The target is a TPR domain-containing protein from Brachyspira.

Target sequence: MINLTLFLSDYQQGSDLLKEGDYSSAIIRFESLIEMLDNNKDTISDYKELKECFNNNIEGCKLLMKGF

Starting minibinder sequence: KNVEEYKEELEKVIERGERGEKVTLKELLVAQMIVEIAQAIDEFKGRGDKEFVKILETFLNMLETSPLDAASFKKLIRLWIMVNLEIYKRRQ

Computed backbone of the complex, before any changes:
Amino acid sequence: MINLTLFLSDYQQGSDLLKEGDYSSAIIRFESLIEMLDNNKDTISDYKELKECFNNNIEGCKLLMKGF
Amino acid sequence: KNVEEYKEELEKVIERGERGEKVTLKELLVAQMIVEIAQAIDEFKGRGDKEFVKILETFLNMLETSPLDAASFKKLIRLWIMVNLEIYKRRQ
């Protein structure tokens, strides 16, 4: 079973890092969230949807780091 | 509602999940987003940014009323990212 408190903590940290403009650290948090999803795949009904959302967040951060 | 009331609602969702009640991660994330946006509303009210407060209040209403199907949640996540980036910009 996924640890809800840890999941939310990583999500909140990602959010705070976006608000600080620290995109490289935000990517690390979103990658951690994806790892939690992957490790609990069998118990997460919206696994595919959430993973797509976090991957999109990572791609957005990478683009912002390049200065687009 | 105020930030403390939203935090209490988030805690209730967490407690339901810890009891083994059916709670989706989307529901949990939306409850957290609501707390974050409510906090941003307070911050930008204090800064006198009435236009951005109105944008944040509109997004908060969307978070509170939007269904959690796949298309709707994807839209909420996109807006949440954009709002976080705007907060960064306006804090500069």

All structures and binding effects described here are computed predictions, not experimental measurements.

Does E36W+R91K reduce predicted binding to the target? Yes, sharply, so the starting design remains the incumbent, the best design so far and the basis for the next variant. The binder's Glu36, on helix 2, hydrogen-bonds to target Ser15 and forms a salt bridge with target Lys19, which binder Arg91 also touches. Tryptophan cannot supply that negative charge, but the variant has no reliable modelled placement, and neither mutation can be blamed alone.

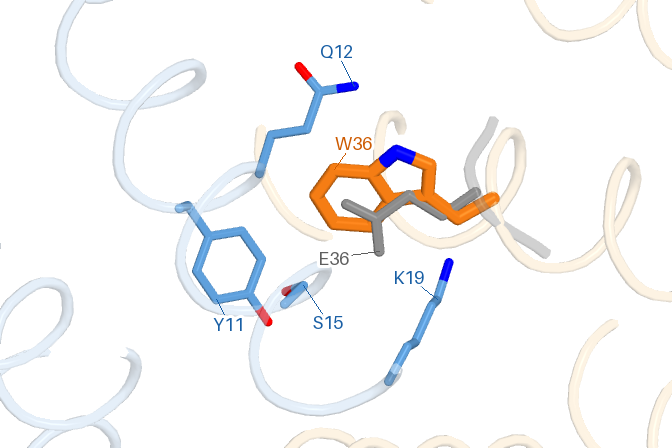
E36W beside target Tyr11, Gln12, Ser15 and Lys19, with the old side chain gray, the new one orange and target residues blue. Only one of the repeated predictions is pictured each time, with dashes for its possible hydrogen bonds; the text follows the consensus of the predictions, so the two can differ.

How does L29R+N84D change predicted affinity? It lowers it greatly. Binder Leu29 rests against target Phe7 and Tyr11, while binder Asn84, on helix 4, hydrogen-bonds to target Ser15 and Lys19. No dependable complex emerges for the variant. Burying a charge among aromatic rings and losing a hydrogen-bond donor are both plausible costs.

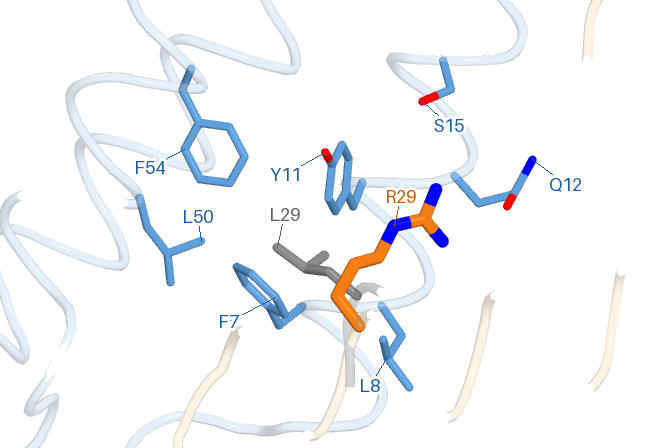
L29R and its target surroundings, including Phe7, Leu8 and Tyr11.

Is the N84Q variant expected to out-bind the incumbent? No, it falls short. Glutamine still touches target Leu18 and Lys19 but loses asparagine's hydrogen bonds, and binder Glu36 loses its salt bridge. The extra methylene probably carries the amide past its partners.

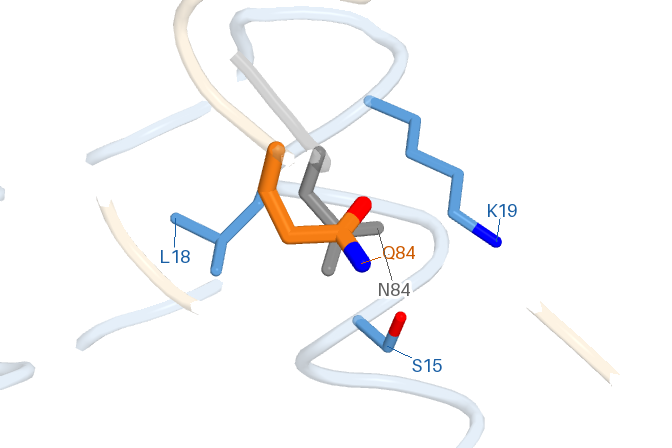
N84Q with target Ser15, Leu18 and Lys19.

Does N84I disrupt the modelled association? Yes, it weakens it. Isoleucine also keeps contact with target Leu18 and Lys19, but its side chain cannot hydrogen-bond. Nearby, binder Trp80 trades its packing against target Tyr11, Ser15 and Leu18 for a hydrogen bond to Tyr11. Together with N84Q, this suggests that the site suits both the length and the polarity of asparagine.

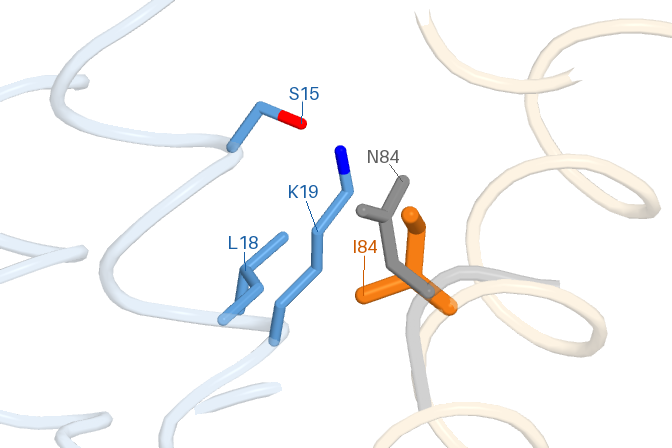
N84I with target Ser15, Leu18 and Lys19.

Is R91A predicted to hurt or help binding? It hurts. The binder's long Arg91 side chain lies against target Lys19, whereas alanine makes no lasting contact. The lost reach seems to outweigh a new contact between binder Ala70 and target Glu49.

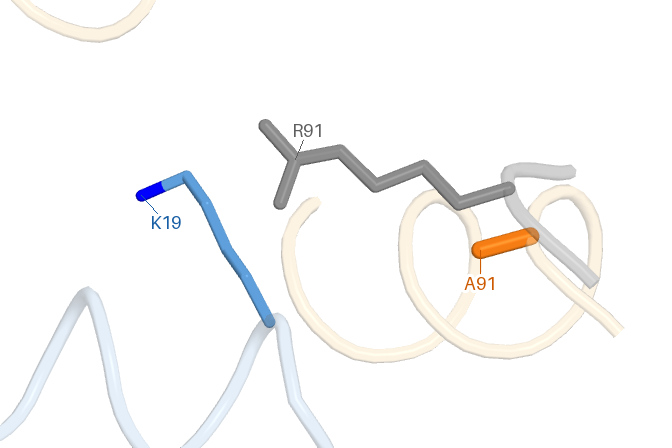
R91A shown with target Lys19.

Does G17K+L25A reduce computed binding? Yes, by a wide margin, leaving no trustworthy bound structure. Binder Gly17 only grazes target Leu4, but binder Leu25 nestles among target Ile2, Phe7, Ile44 and Leu50. Alanine would leave this hydrophobic pocket underfilled, although the new lysine may also contribute.

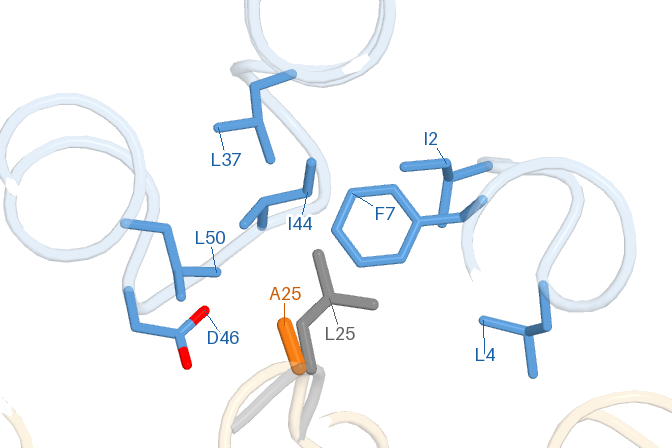
L25A, overlaid on the earlier design's pose, with target residues including Ile2, Phe7, Ile44 and Leu50.

How does L25H change expected affinity? It lowers it steeply, and the binder cannot be placed with confidence. Histidine has roughly the bulk of leucine, so size alone appears insufficient. Its flat, polar ring is probably a poor match for the oily pocket around target Phe7.

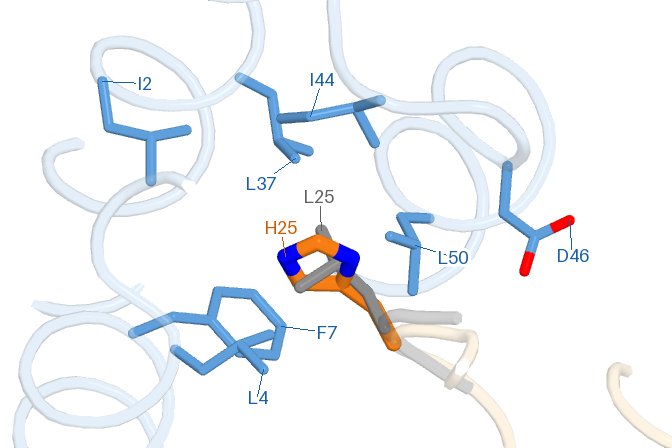
L25H with target residues including Ile2, Phe7, Ile44 and Leu50.

Can the L25R variant out-bind the incumbent in the predictions? No, it falls far short, again without a reliable complex. Arginine would have to shed water from its charged group to sit where leucine does. Every replacement tried at binder position 25 is consistent with a need for a sizeable nonpolar side chain.

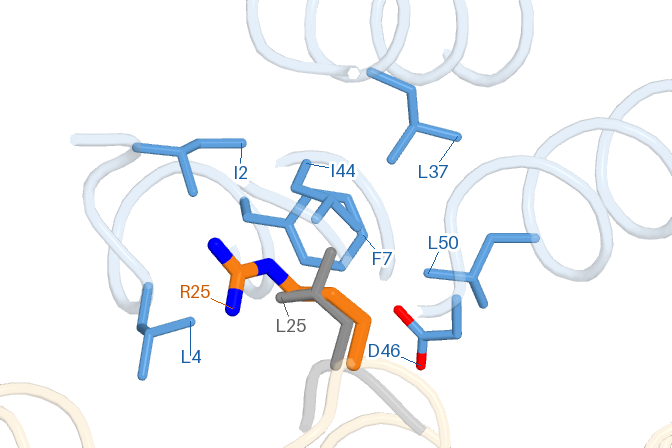
L25R with target residues including Ile2, Phe7, Ile44 and Leu50.

Does A70E+F73N disrupt the predicted association? Yes, severely. Binder Phe73 covers target Leu50 and Cys53, and binder Ala70 sits at the edge of contact with target Glu49. Asparagine would give up the nonpolar cover, and glutamate could repel Glu49, but with no credible bound arrangement these remain inferences.

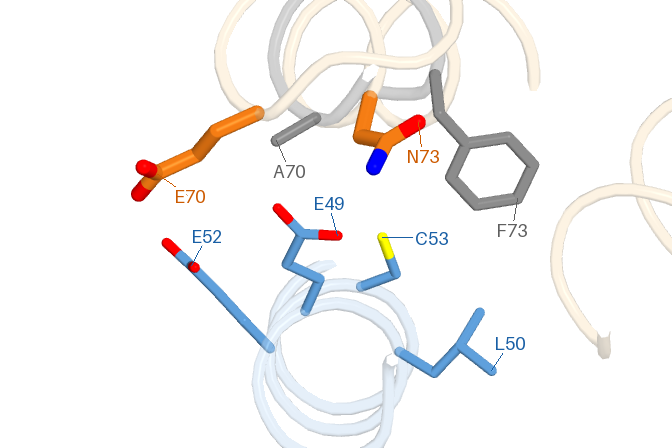
A70E+F73N with target Glu49, Leu50, Glu52 and Cys53.

Does L28Y+F73L hurt or help modelled binding? It hurts badly, and the binder's placement becomes uncertain. Binder Leu28 fits against target Leu4 and Leu8, where tyrosine may be too bulky. At binder position 73, leucine may cover less surface than phenylalanine. Either mutation could account for the loss.

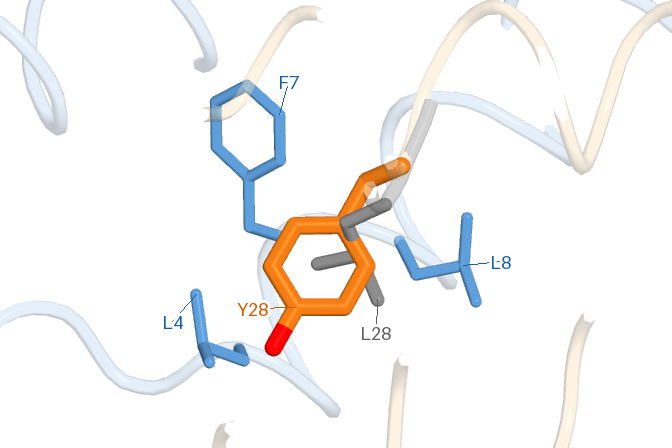
L28Y with target Leu4, Phe7 and Leu8.

Does F73Y reduce predicted binding? Yes, it does. The ring still meets target Leu50 and Cys53, and binder Ala70 gains contact with target Glu49. However, binder Lys26 stops packing against Glu49, and binder Asn84 loses its hydrogen bond to target Ser15. The added hydroxyl may sit awkwardly on this nonpolar patch and nudge the interface.

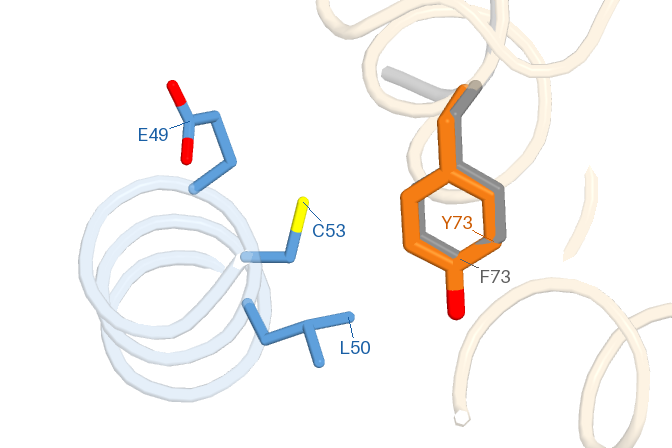
F73Y with target Glu49, Leu50 and Cys53.

How does L85V change computed affinity? It raises it greatly, and this variant becomes the incumbent. Binder Leu85 touches target Tyr23 and Leu64, while valine keeps only Leu64. Elsewhere, binder Ala70 and Ile81 gain contacts with target Glu49 and Phe30, respectively, and binder Asn84 now rests against target Ser15 without hydrogen-bonding to it. A smaller side chain may let helix 4 settle better along its length.

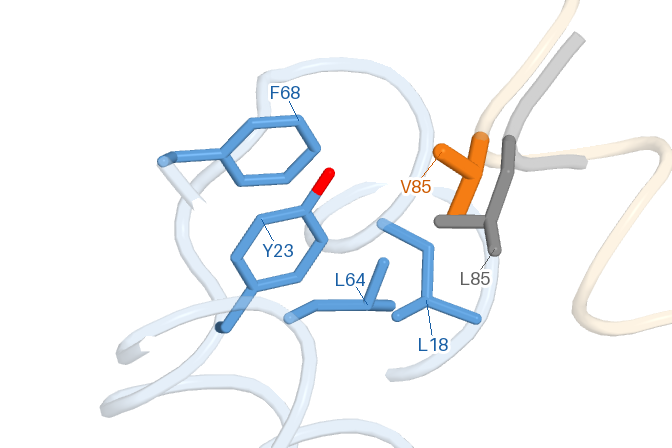
L85V with target Leu18, Tyr23, Leu64 and Phe68.

Is the K26N variant predicted to out-bind this new incumbent? No, it falls far behind. Binder Lys26 lies against target Asp46 and Glu49, forming a salt bridge with the latter. Asparagine offers only a hydrogen bond to Asp46. Although binder Asn84 regains its bond to target Ser15, the result suggests that the acidic patch favors a long, positively charged partner.

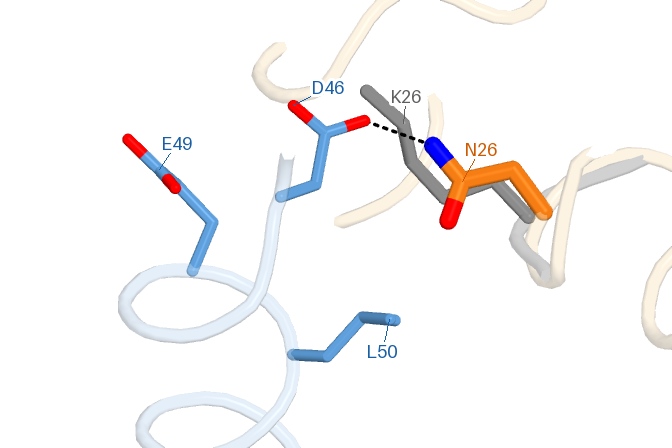
K26N with target Asp46, Glu49 and Leu50.

Does A40L+I87V disrupt the modelled association? No, it promotes it, and both mutations join L85V in the incumbent. Binder Ala40 has no stable contact, but leucine reaches target Lys19, which binder position 87 still touches as valine. Binder Glu36 also packs against Lys19 now, and binder Gln32 exchanges contact with target Tyr11 for a hydrogen bond to target Gln12. Enclosing the lysine's hydrocarbon stem may explain the gain, though neither mutation is tested alone.

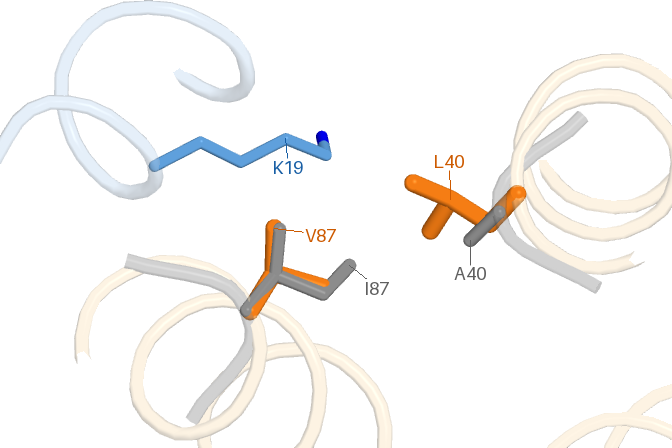
A40L+I87V with target Lys19.

Is I77M expected to hurt or help binding? Neither, so the incumbent keeps Ile77. Isoleucine touches target Cys53, and methionine extends to target Tyr11 and Phe54 as well. Binder Trp80 gains hydrogen bonds to target Tyr11 and Ser15 but leaves target Leu18, while binder Glu36 loses its bond to Ser15. The gains and losses may simply cancel.

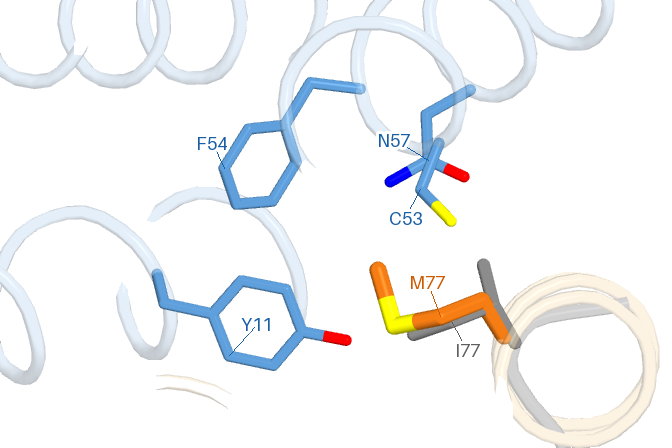
I77M with target Tyr11, Cys53, Phe54 and Asn57.

Does T24L reduce predicted binding? No, binding holds about level, and the mutation is not carried forward. Thr24, in a binder loop, only brushes target Ser45 and Asp46. Leucine makes fuller contact with Asp46, but a nonpolar side chain probably gains little against a carboxylate, and binder Trp80 loses touch with target Phe30.

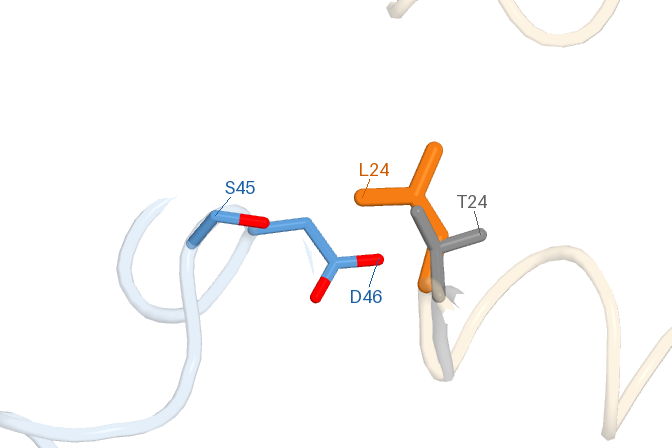
T24L with target Ser45 and Asp46.

How does I81F change predicted affinity? It raises it greatly, making this variant the incumbent. Binder Ile81 contacts only target Asn57, whereas phenylalanine spans target Leu18, Asn57, Gly60, Cys61 and Leu64. Glycine has no side chain, so Gly60 probably leaves a hollow that the ring can fill. That appears to outweigh changes at binder Glu36, which loses its hydrogen bond to target Ser15 and sits near the like-charged target Asp16.

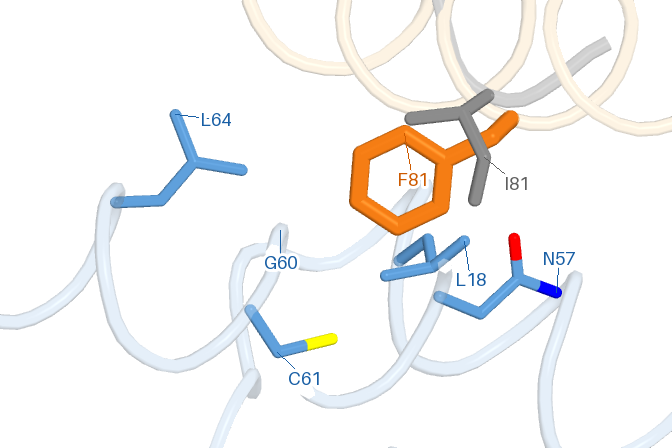
I81F with target Leu18, Asn57, Gly60, Cys61 and Leu64.

The best design overall carries A40L+I81F+L85V+I87V and is predicted to bind far better than the start, with a confidently modelled interface.

Final sequence: KNVEEYKEELEKVIERGERGEKVTLKELLVAQMIVEIAQLIDEFKGRGDKEFVKILETFLNMLETSPLDAASFKKLIRLWFMVNVEVYKRRQ

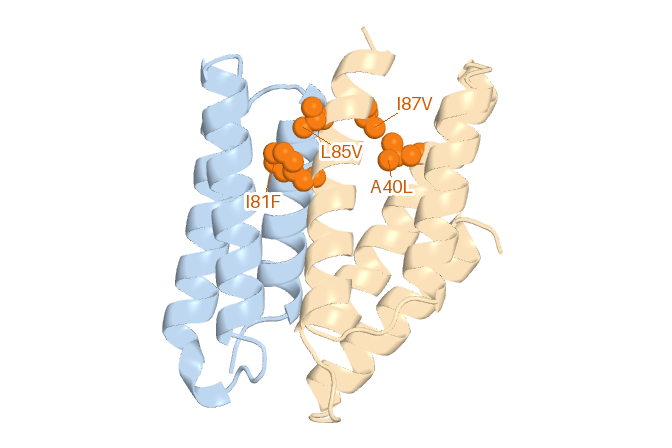
The final complex, with the target pale blue, the binder pale orange and the side chains of A40L+I81F+L85V+I87V as orange spheres.

The predictions favor a binder whose helices 2 and 4 present well-fitted nonpolar side chains. On helix 2, that means leucine at position 25 for the pocket around target Phe7, with binder Leu28 and Leu29 alongside. On helix 4, it means phenylalanine at 73 over target Leu50 and Cys53, phenylalanine at 81 beside target Gly60, and a compact valine at 85. Binder Trp80 and Tyr88 also line the interface, though no variant tests them.

Among polar contacts, the predictions favor binder Lys26 facing target Asp46 and Glu49, and binder Asn84 hydrogen-bonding to target Lys19, with binder Glu36, Leu40 and Val87 gathered around that lysine. Arginine is preferred to alanine at binder position 91 in the starting design, although it makes no steady contact in the final complex. The changes to avoid are polar or charged groups on the hydrophobic patches, loss of the positive charge at 26, and a longer or nonpolar side chain at 84. Extra contact alone, as at binder positions 24 and 77, does not ensure better predicted binding.